# Fitting a nanobody to a single-stranded DNA-binding protein

How can one binder satisfy charged arginines, exposed aromatic rings and backbone groups that would otherwise hydrogen-bond to water? That is the problem posed by a patch of strands and loops on the single-stranded DNA-binding protein from Lactobacillaceae.

Target: MINIVALTGRLTKDIELRYTANGSAVSSFTLAVNRQFTNRNGDREADFINCVIWRKAAENLAKYTHKGSLIGLDGRVQTRTYENSEGKRMYITEIVVNNFSLLEPKPKGQGDPDVTDNDLPF

Starting nanobody: QVQLQESGGGSVQAGGSLTLSCAASGYIDSDYAIGWFRQAPGKENEGVAAIYLRNGRTTYADSVKGRFTISRDNAKDTVYLRMNSLKPEDTAIYYCASIDPSFPGIVVVDYWGQGTQVTVSS

In silico complex, binder last:
Amino acid sequence: MINIVALTGRLTKDIELRYTANGSAVSSFTLAVNRQFTNRNGDREADFINCVIWRKAAENLAKYTHKGSLIGLDGRVQTRTYENSEGKRMYITEIVVNNFSLLEPKPKGQGDPDVTDNDLPF
Amino acid sequence: QVQLQESGGGSVQAGGSLTLSCAASGYIDSDYAIGWFRQAPGKENEGVAAIYLRNGRTTYADSVKGRFTISRDNAKDTVYLRMNSLKPEDTAIYYCASIDPSFPGIVVVDYWGQGTQVTVSS
Repeated sequence: MINIVALTGRLTKDIELRYTANGSAVSSFTLAVNRQFTNRNGDREADFINCVIWRKAAENLAKYTHKGSLIGLDGRVQTRTYENSEGKRMYITEIVVNNFSLLEPKPKGQGDPDVTDNDLPF
Repeated sequence: QVQLQESGGGSVQAGGSLTLSCAASGYIDSDYAIGWFRQAPGKENEGVAAIYLRNGRTTYADSVKGRFTISRDNAKDTVYLRMNSLKPEDTAIYYCASIDPSFPGIVVVDYWGQGTQVTVSS
């Protein structure tokens, strides 16, 4: 069945890696995806999309990004279910990331990736 | 920033008992669990028992059910693993770990202890 999502957005915090008991890397993170419109205060609202990334892709994401990094990703929507500490069944809907790309602007003629634009929407 | 420190390992004859302690310092999300894992030489890491921090619910691997008991002290900063009816196949390094339970079928660990050796001789 068709299940694909593609998003462009900014990381809300630095990627933190966790590991499974068997040593595979994993990170849960939130991608801020700007909406098309501004609110009544003139601010552009964002959707905060739950994402999970595994293994080598997770390690690479952590290595090459920081809070506020602009990335493009593709993946699939997945739900997972667990019982919280009060015994209530919880559903988490998240994007399982397949691929990502860094989309940081690089001013023409500067040639050095350490030149950054620090105006972040959050 | 969380540290988990195991103690109580040692050598014992088959049929004997040992109690392991895991002292936790720092903050752990109350929706998490603390668990014990073990690794024998040449074998994969194996989950043994876990206790949920908020409600005290426990789980056990089939191989230890009825013989091992996981519990938590009144101050809620130490988790114990009481191991009765020990067998030579229980010989392993035992680790405590904090576990994010929201990944069904996968053990995602935030922090590991350093491990304590348990040796059961026949």

All structures and outcomes here are computed, with no experimental confirmation. Numbering is sequential along each chain, following no antibody scheme. Target residues are marked "target", and all others belong to the nanobody. Each trial modifies the best design so far, initially the starting nanobody.

## CDR3 and the target's arginines

Problem 1. R54 in CDR2 contacts target S85 and forms a salt bridge with target E86. S102 in CDR3 hydrogen-bonds to target R80 and rests against target Y82. How does R54->S/S102->G affect the predicted favourability of binding?

Solution. It drops sharply, and the mutations are discarded. No reliable binding pose emerges. Lost polar contacts may be responsible, but the two effects cannot be separated.

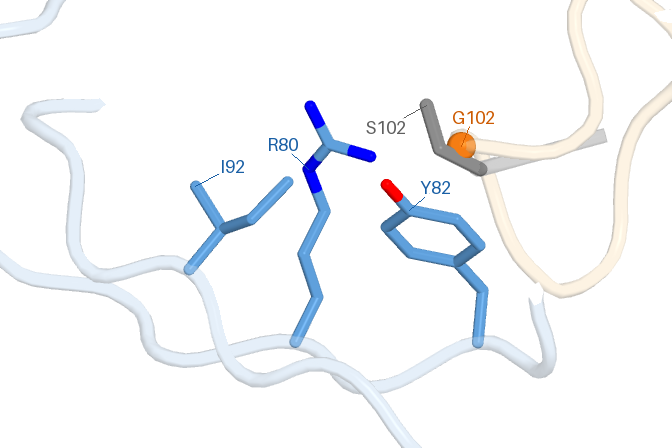
S102->G near target R80, Y82 and I92, with the old side chain gray, the new orange and target residues blue. The close-ups each come from a single predicted structure, whose polar contacts are dashed; some don't hold up in repeat predictions, and the text doesn't count them.

Problem 2. Further along CDR3 from the S102 contacts, V109 pairs its backbone with target Y19, and D110 forms a salt bridge with target R18. Is S102->G/V109->I/D110->N worth pursuing?

Solution. No, it is predicted to bind far worse. The nanobody's placement becomes uncertain, perhaps because its hold on both target arginines weakens at once.

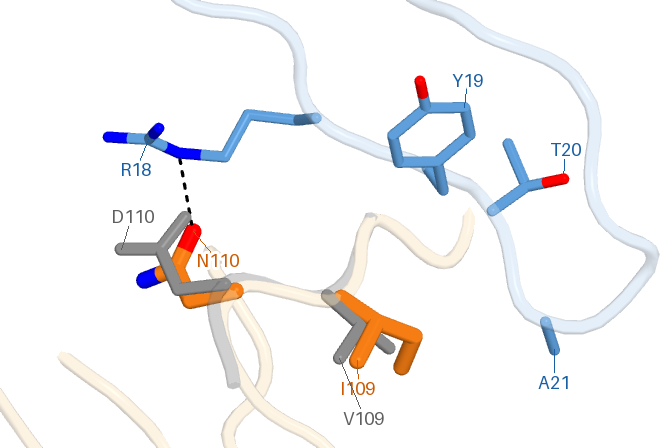
V109->I/D110->N beside target R18, Y19, T20 and A21.

Problem 3. F103 lies against target W54 and R80, while S102 and V109 bond to target R80 and Y19 respectively. Would S102->W/F103->M/V109->N be a step backward?

Solution. Yes, predicted binding worsens greatly. There is no dependable complex to inspect, but tryptophan may crowd the serine's site, and methionine lacks a flat ring for stacking.

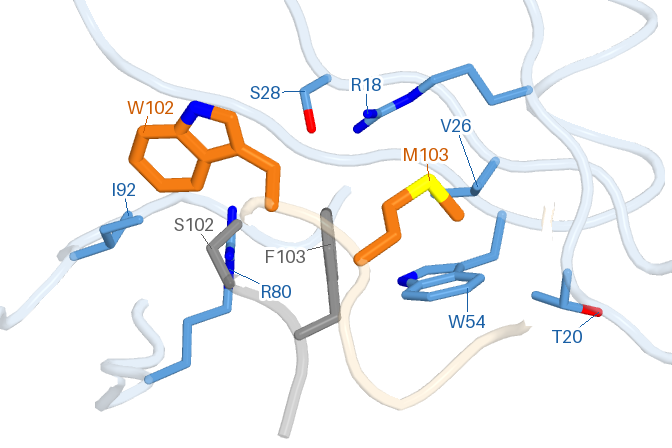
S102->W/F103->M overlaid on the earlier pose, near target W54, R80 and I92.

Problem 4. S30 in CDR1 grazes target S85, D100 pairs its charge with target R18, and S102 meets target R80 and Y82. Can S30->F/D100->Y/S102->L out-bind the best design so far?

Solution. No, it falls far short in the prediction, so the starting design stays. No clear docking arrangement remains, plausibly because bulky groups replace small polar partners of the target arginines.

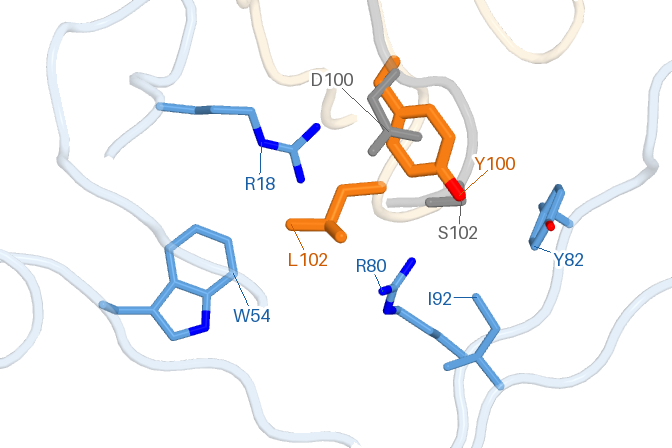
D100->Y/S102->L overlaid on the earlier pose, near target R18, R80 and Y82.

## CDR2 and the patch around target W54

Problem 5. R57 in CDR2 has no lasting target contact, and I106 nestles against target T20 and W54. How does R57->K/I106->V affect the computed favourability of binding?

Solution. It goes up, and both mutations are carried forward. K57 still lacks a steady partner, and V106 touches the same residues as isoleucine, so the contacts do not explain the gain.

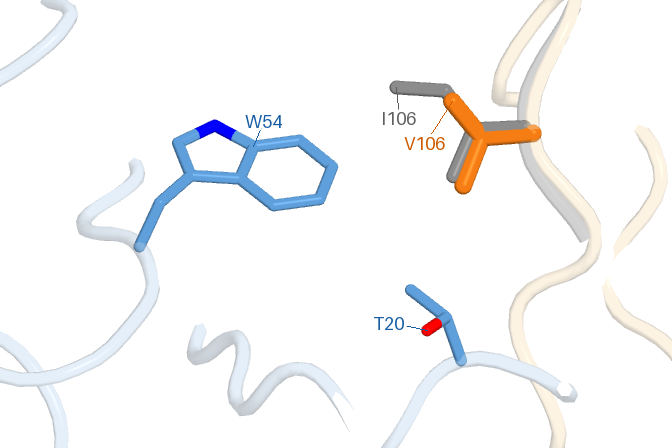
I106->V beside target T20 and W54.

Problem 6. D31 now brushes target N84 and S85, while R54 and D110 form salt bridges with target E86 and R18 respectively. Is D31->E/R54->P/D110->Q worth pursuing?

Solution. No, it is expected to bind worse. E31 remains peripheral, P54 touches target S85, and Q110 leans on target R18. Losing both salt bridges may outweigh a new hydrogen bond from Y52 to the backbone of target E83.

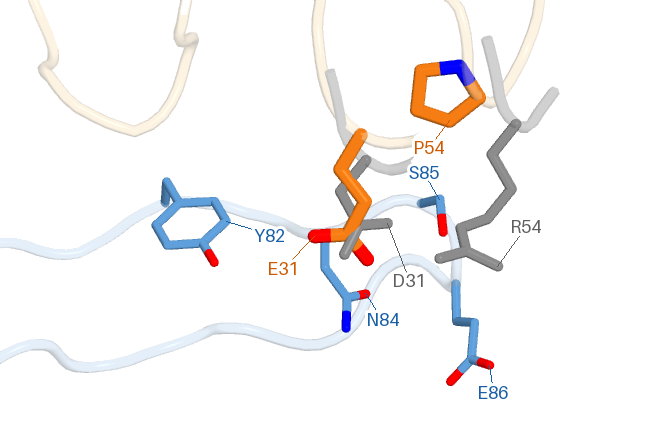
D31->E/R54->P near target Y82, N84, S85 and E86.

Problem 7. R54 contacts target S85 and E86, F103 covers target W54 and R80, and D110 pairs with target R18. Would R54->Y/F103->Y/D110->E be a step backward?

Solution. No, predicted binding roughly stands still, and the mutations are not kept. Y54 trades the salt bridge for a hydrogen bond to target E83. Y103 keeps the ring's packing and adds hydrogen bonds to target R18 and S28, while E110 preserves its charge pair. Conserving ring and charge may be enough, though gains and losses could also cancel.

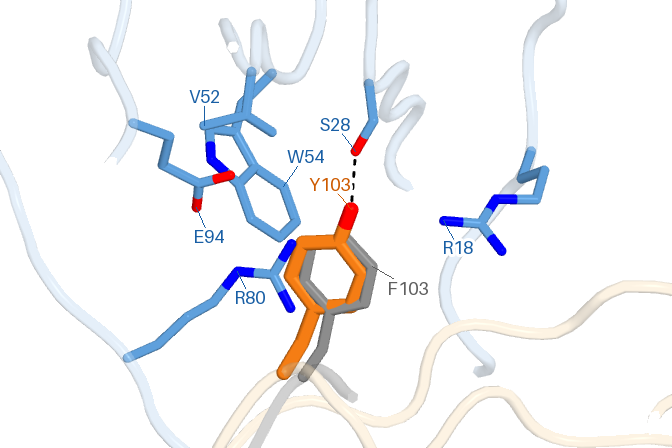
F103->Y among target R18, S28, W54 and R80.

## Along the CDR3 backbone

Problem 8. V106 touches target T20 and W54, and V109 shares a backbone hydrogen bond with target Y19. Can V106->L/V109->Y out-bind the best design so far?

Solution. No, its modelled binding falls far short, with no trustworthy pose. Valine branches close to the backbone and favors extended conformations, so these larger replacements may disturb the loop's shape or fit.

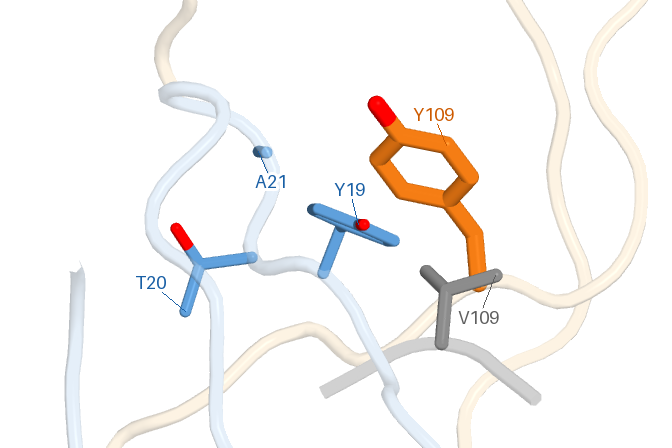
V109->Y beside target Y19, T20 and A21.

Problem 9. S102 bonds to target R80 through both backbone and side chain, and V109 pairs with target Y19. How does S102->A/V109->I affect the predicted favourability of binding?

Solution. It falls steeply, leaving the pose unresolved. The missing hydroxyl is a likely cause, but V109->I also appears in trial 2 and could contribute.

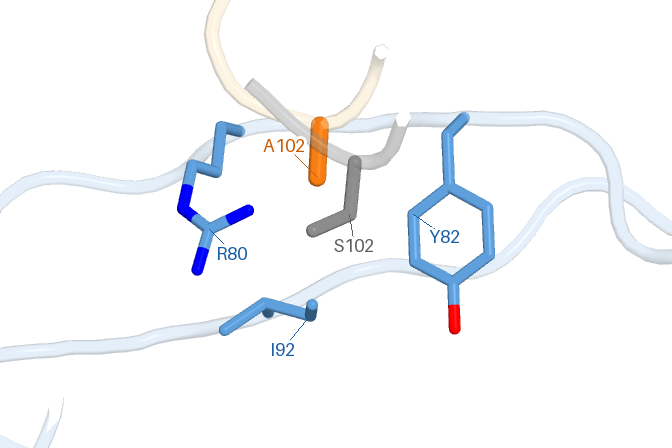
S102->A near target R80, Y82 and I92.

Problem 10. R54 meets target S85 and E86, S102 engages target R80 and Y82, and P104 skims target R80 and T81. Is R54->S/S102->T/P104->I worth pursuing?

Solution. No, it is predicted to bind worse. T102, which retains a hydroxyl, nevertheless keeps serine's contacts. S54 loses target E86, and I104 makes only glancing contact. The cost could come from the shorter side chain at 54, threonine's extra methyl or the loss of proline's rigidity.

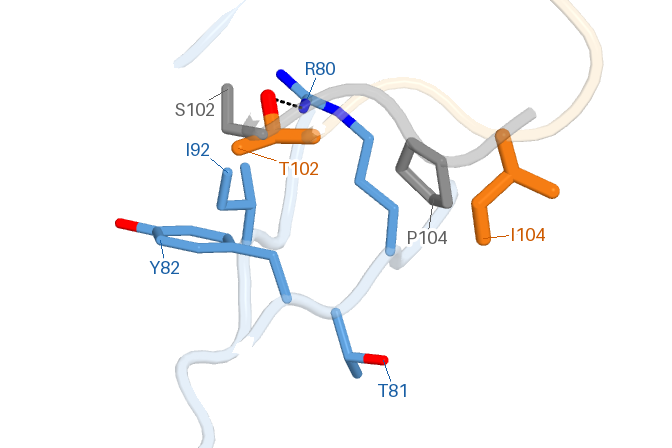
S102->T/P104->I near target R80, T81 and Y82.

Problem 11. N55 hydrogen-bonds to the backbone of target S85, P101 lightly touches target Y82, and V107 sits against target A21, sharing a backbone hydrogen bond. Would N55->G/P101->I/V107->P be a step backward?

Solution. No, it is a step forward in predicted binding, and all three mutations are kept. I101 packs against target Y82, while P107 retains the contacts with target A21, presumably accepting the hydrogen bond through its carbonyl. G55 loses steady contact and V106 leaves target T20, but R54 gains a bond to the backbone of target S85, and V109 reaches target A21. Added nonpolar packing and a stiffer backbone at 107 may help, though no mutation earns the credit alone.

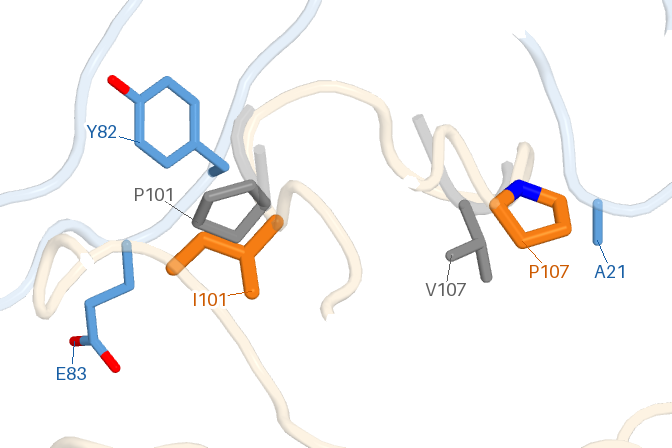
P101->I/V107->P near target A21, Y82 and E83.

## The strand carrying target R18 and Y19

Problem 12. F103 rests on target W54 and R80, P107 on target A21, and V108 on target R18 and V26. Can F103->Q/P107->L/V108->W out-bind the best design so far?

Solution. No, it is predicted to fall far short and cannot be placed with confidence. Losing the aromatic ring, loosening the backbone and crowding position 108 are all possible causes.

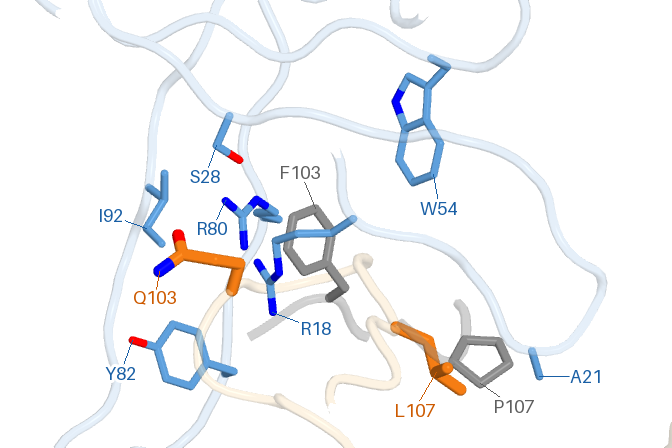
F103->Q/P107->L overlaid on the earlier pose, near target A21, W54 and R80.

Problem 13. S102 still holds target R80, while V109 bonds to target Y19 and touches target A21. How does S102->G/V109->P affect the computed favourability of binding?

Solution. It plunges, and no convincing complex emerges. Glycine removes the hydroxyl, and proline lacks the backbone NH that pairing with target Y19 may need.

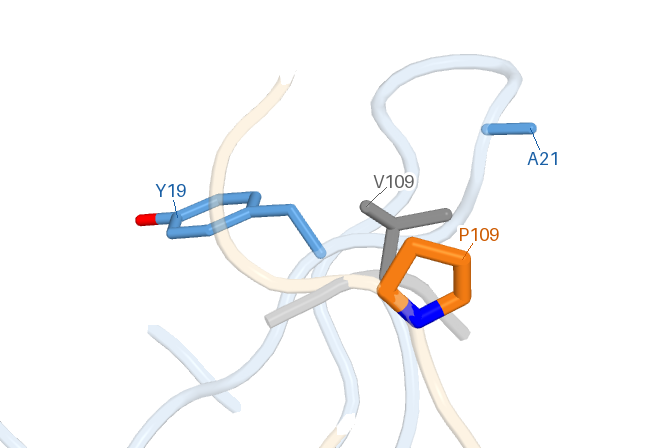
V109->P beside target Y19 and A21.

Problem 14. R54 now bonds to the backbone of target S85 and E86. F103 contacts target W54 and R80, and V108 contacts target R18 and V26. Is R54->G/F103->L/V108->S worth pursuing?

Solution. No, it is expected to bind far worse, and its orientation is uncertain. Every mutation shrinks a contacting side chain, probably sacrificing too much packing.

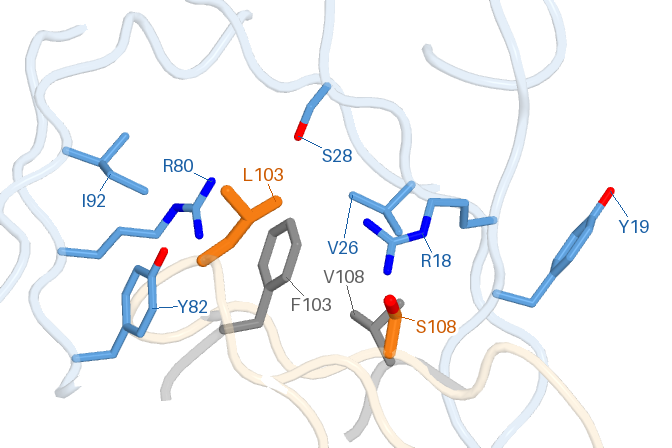
F103->L/V108->S overlaid on the earlier pose, near target R18, V26 and R80.

Problem 15. S30 now hydrogen-bonds to target S85. Target R18 has a hydrogen bond with Y32 and a salt bridge with D110. Would S30->N/Y32->L/D110->P be a step backward?

Solution. Yes, modelled binding worsens greatly, with no reliable pose. Neither leucine nor proline offers target R18 a polar side chain, which may explain the loss.

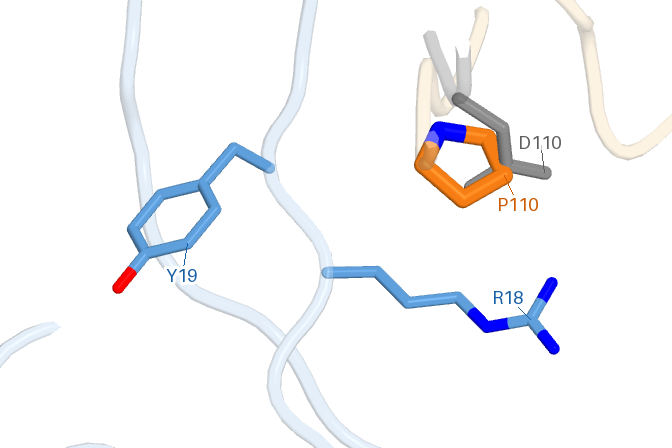
D110->P beside target R18 and Y19.

## The whole interface

The overall best design comes from trial 11 and carries N55->G/R57->K/P101->I/I106->V/V107->P. It is predicted to bind far better than the start, with moderate confidence in its interface.

Final nanobody: QVQLQESGGGSVQAGGSLTLSCAASGYIDSDYAIGWFRQAPGKENEGVAAIYLRGGKTTYADSVKGRFTISRDNAKDTVYLRMNSLKPEDTAIYYCASIDISFPGVPVVDYWGQGTQVTVSS

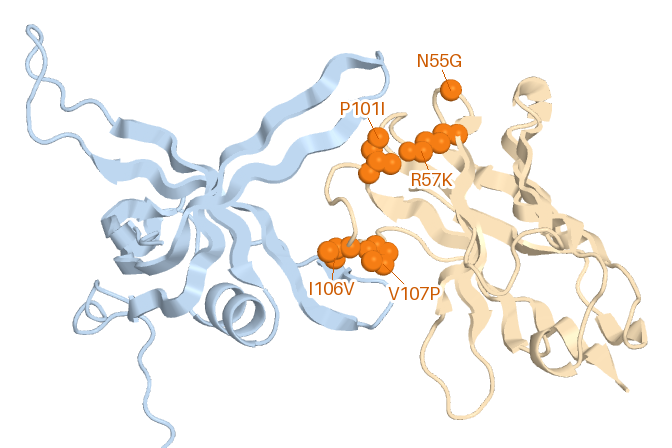
The final complex, with the target pale blue, the nanobody pale orange and side chains that differ from the start as orange spheres.

Because the mutations come in groups, preferences at single positions remain inferences. The predictions favor an interface carried by CDR3, with a small hydroxyl side chain at 102 for target R80 and an aromatic ring at 103 for target W54 and R80. Acidic residues at 100 and 110, supported by Y32, complement target R18.

The favored nonpolar contacts place isoleucine at 101 against target Y82, proline at 107 against target A21, and compact valines at 106, 108 and 109. Framework residues F37, N45 and W112 also meet target A21, while S30, D31 and R54 engage the loop around target S85.

The predictions argue against combinations that remove the hydroxyl at 102, the ring at 103 or the polar partners of target R18. They also disfavor those that replace V108 or V109, where CDR3 runs along the target's strand.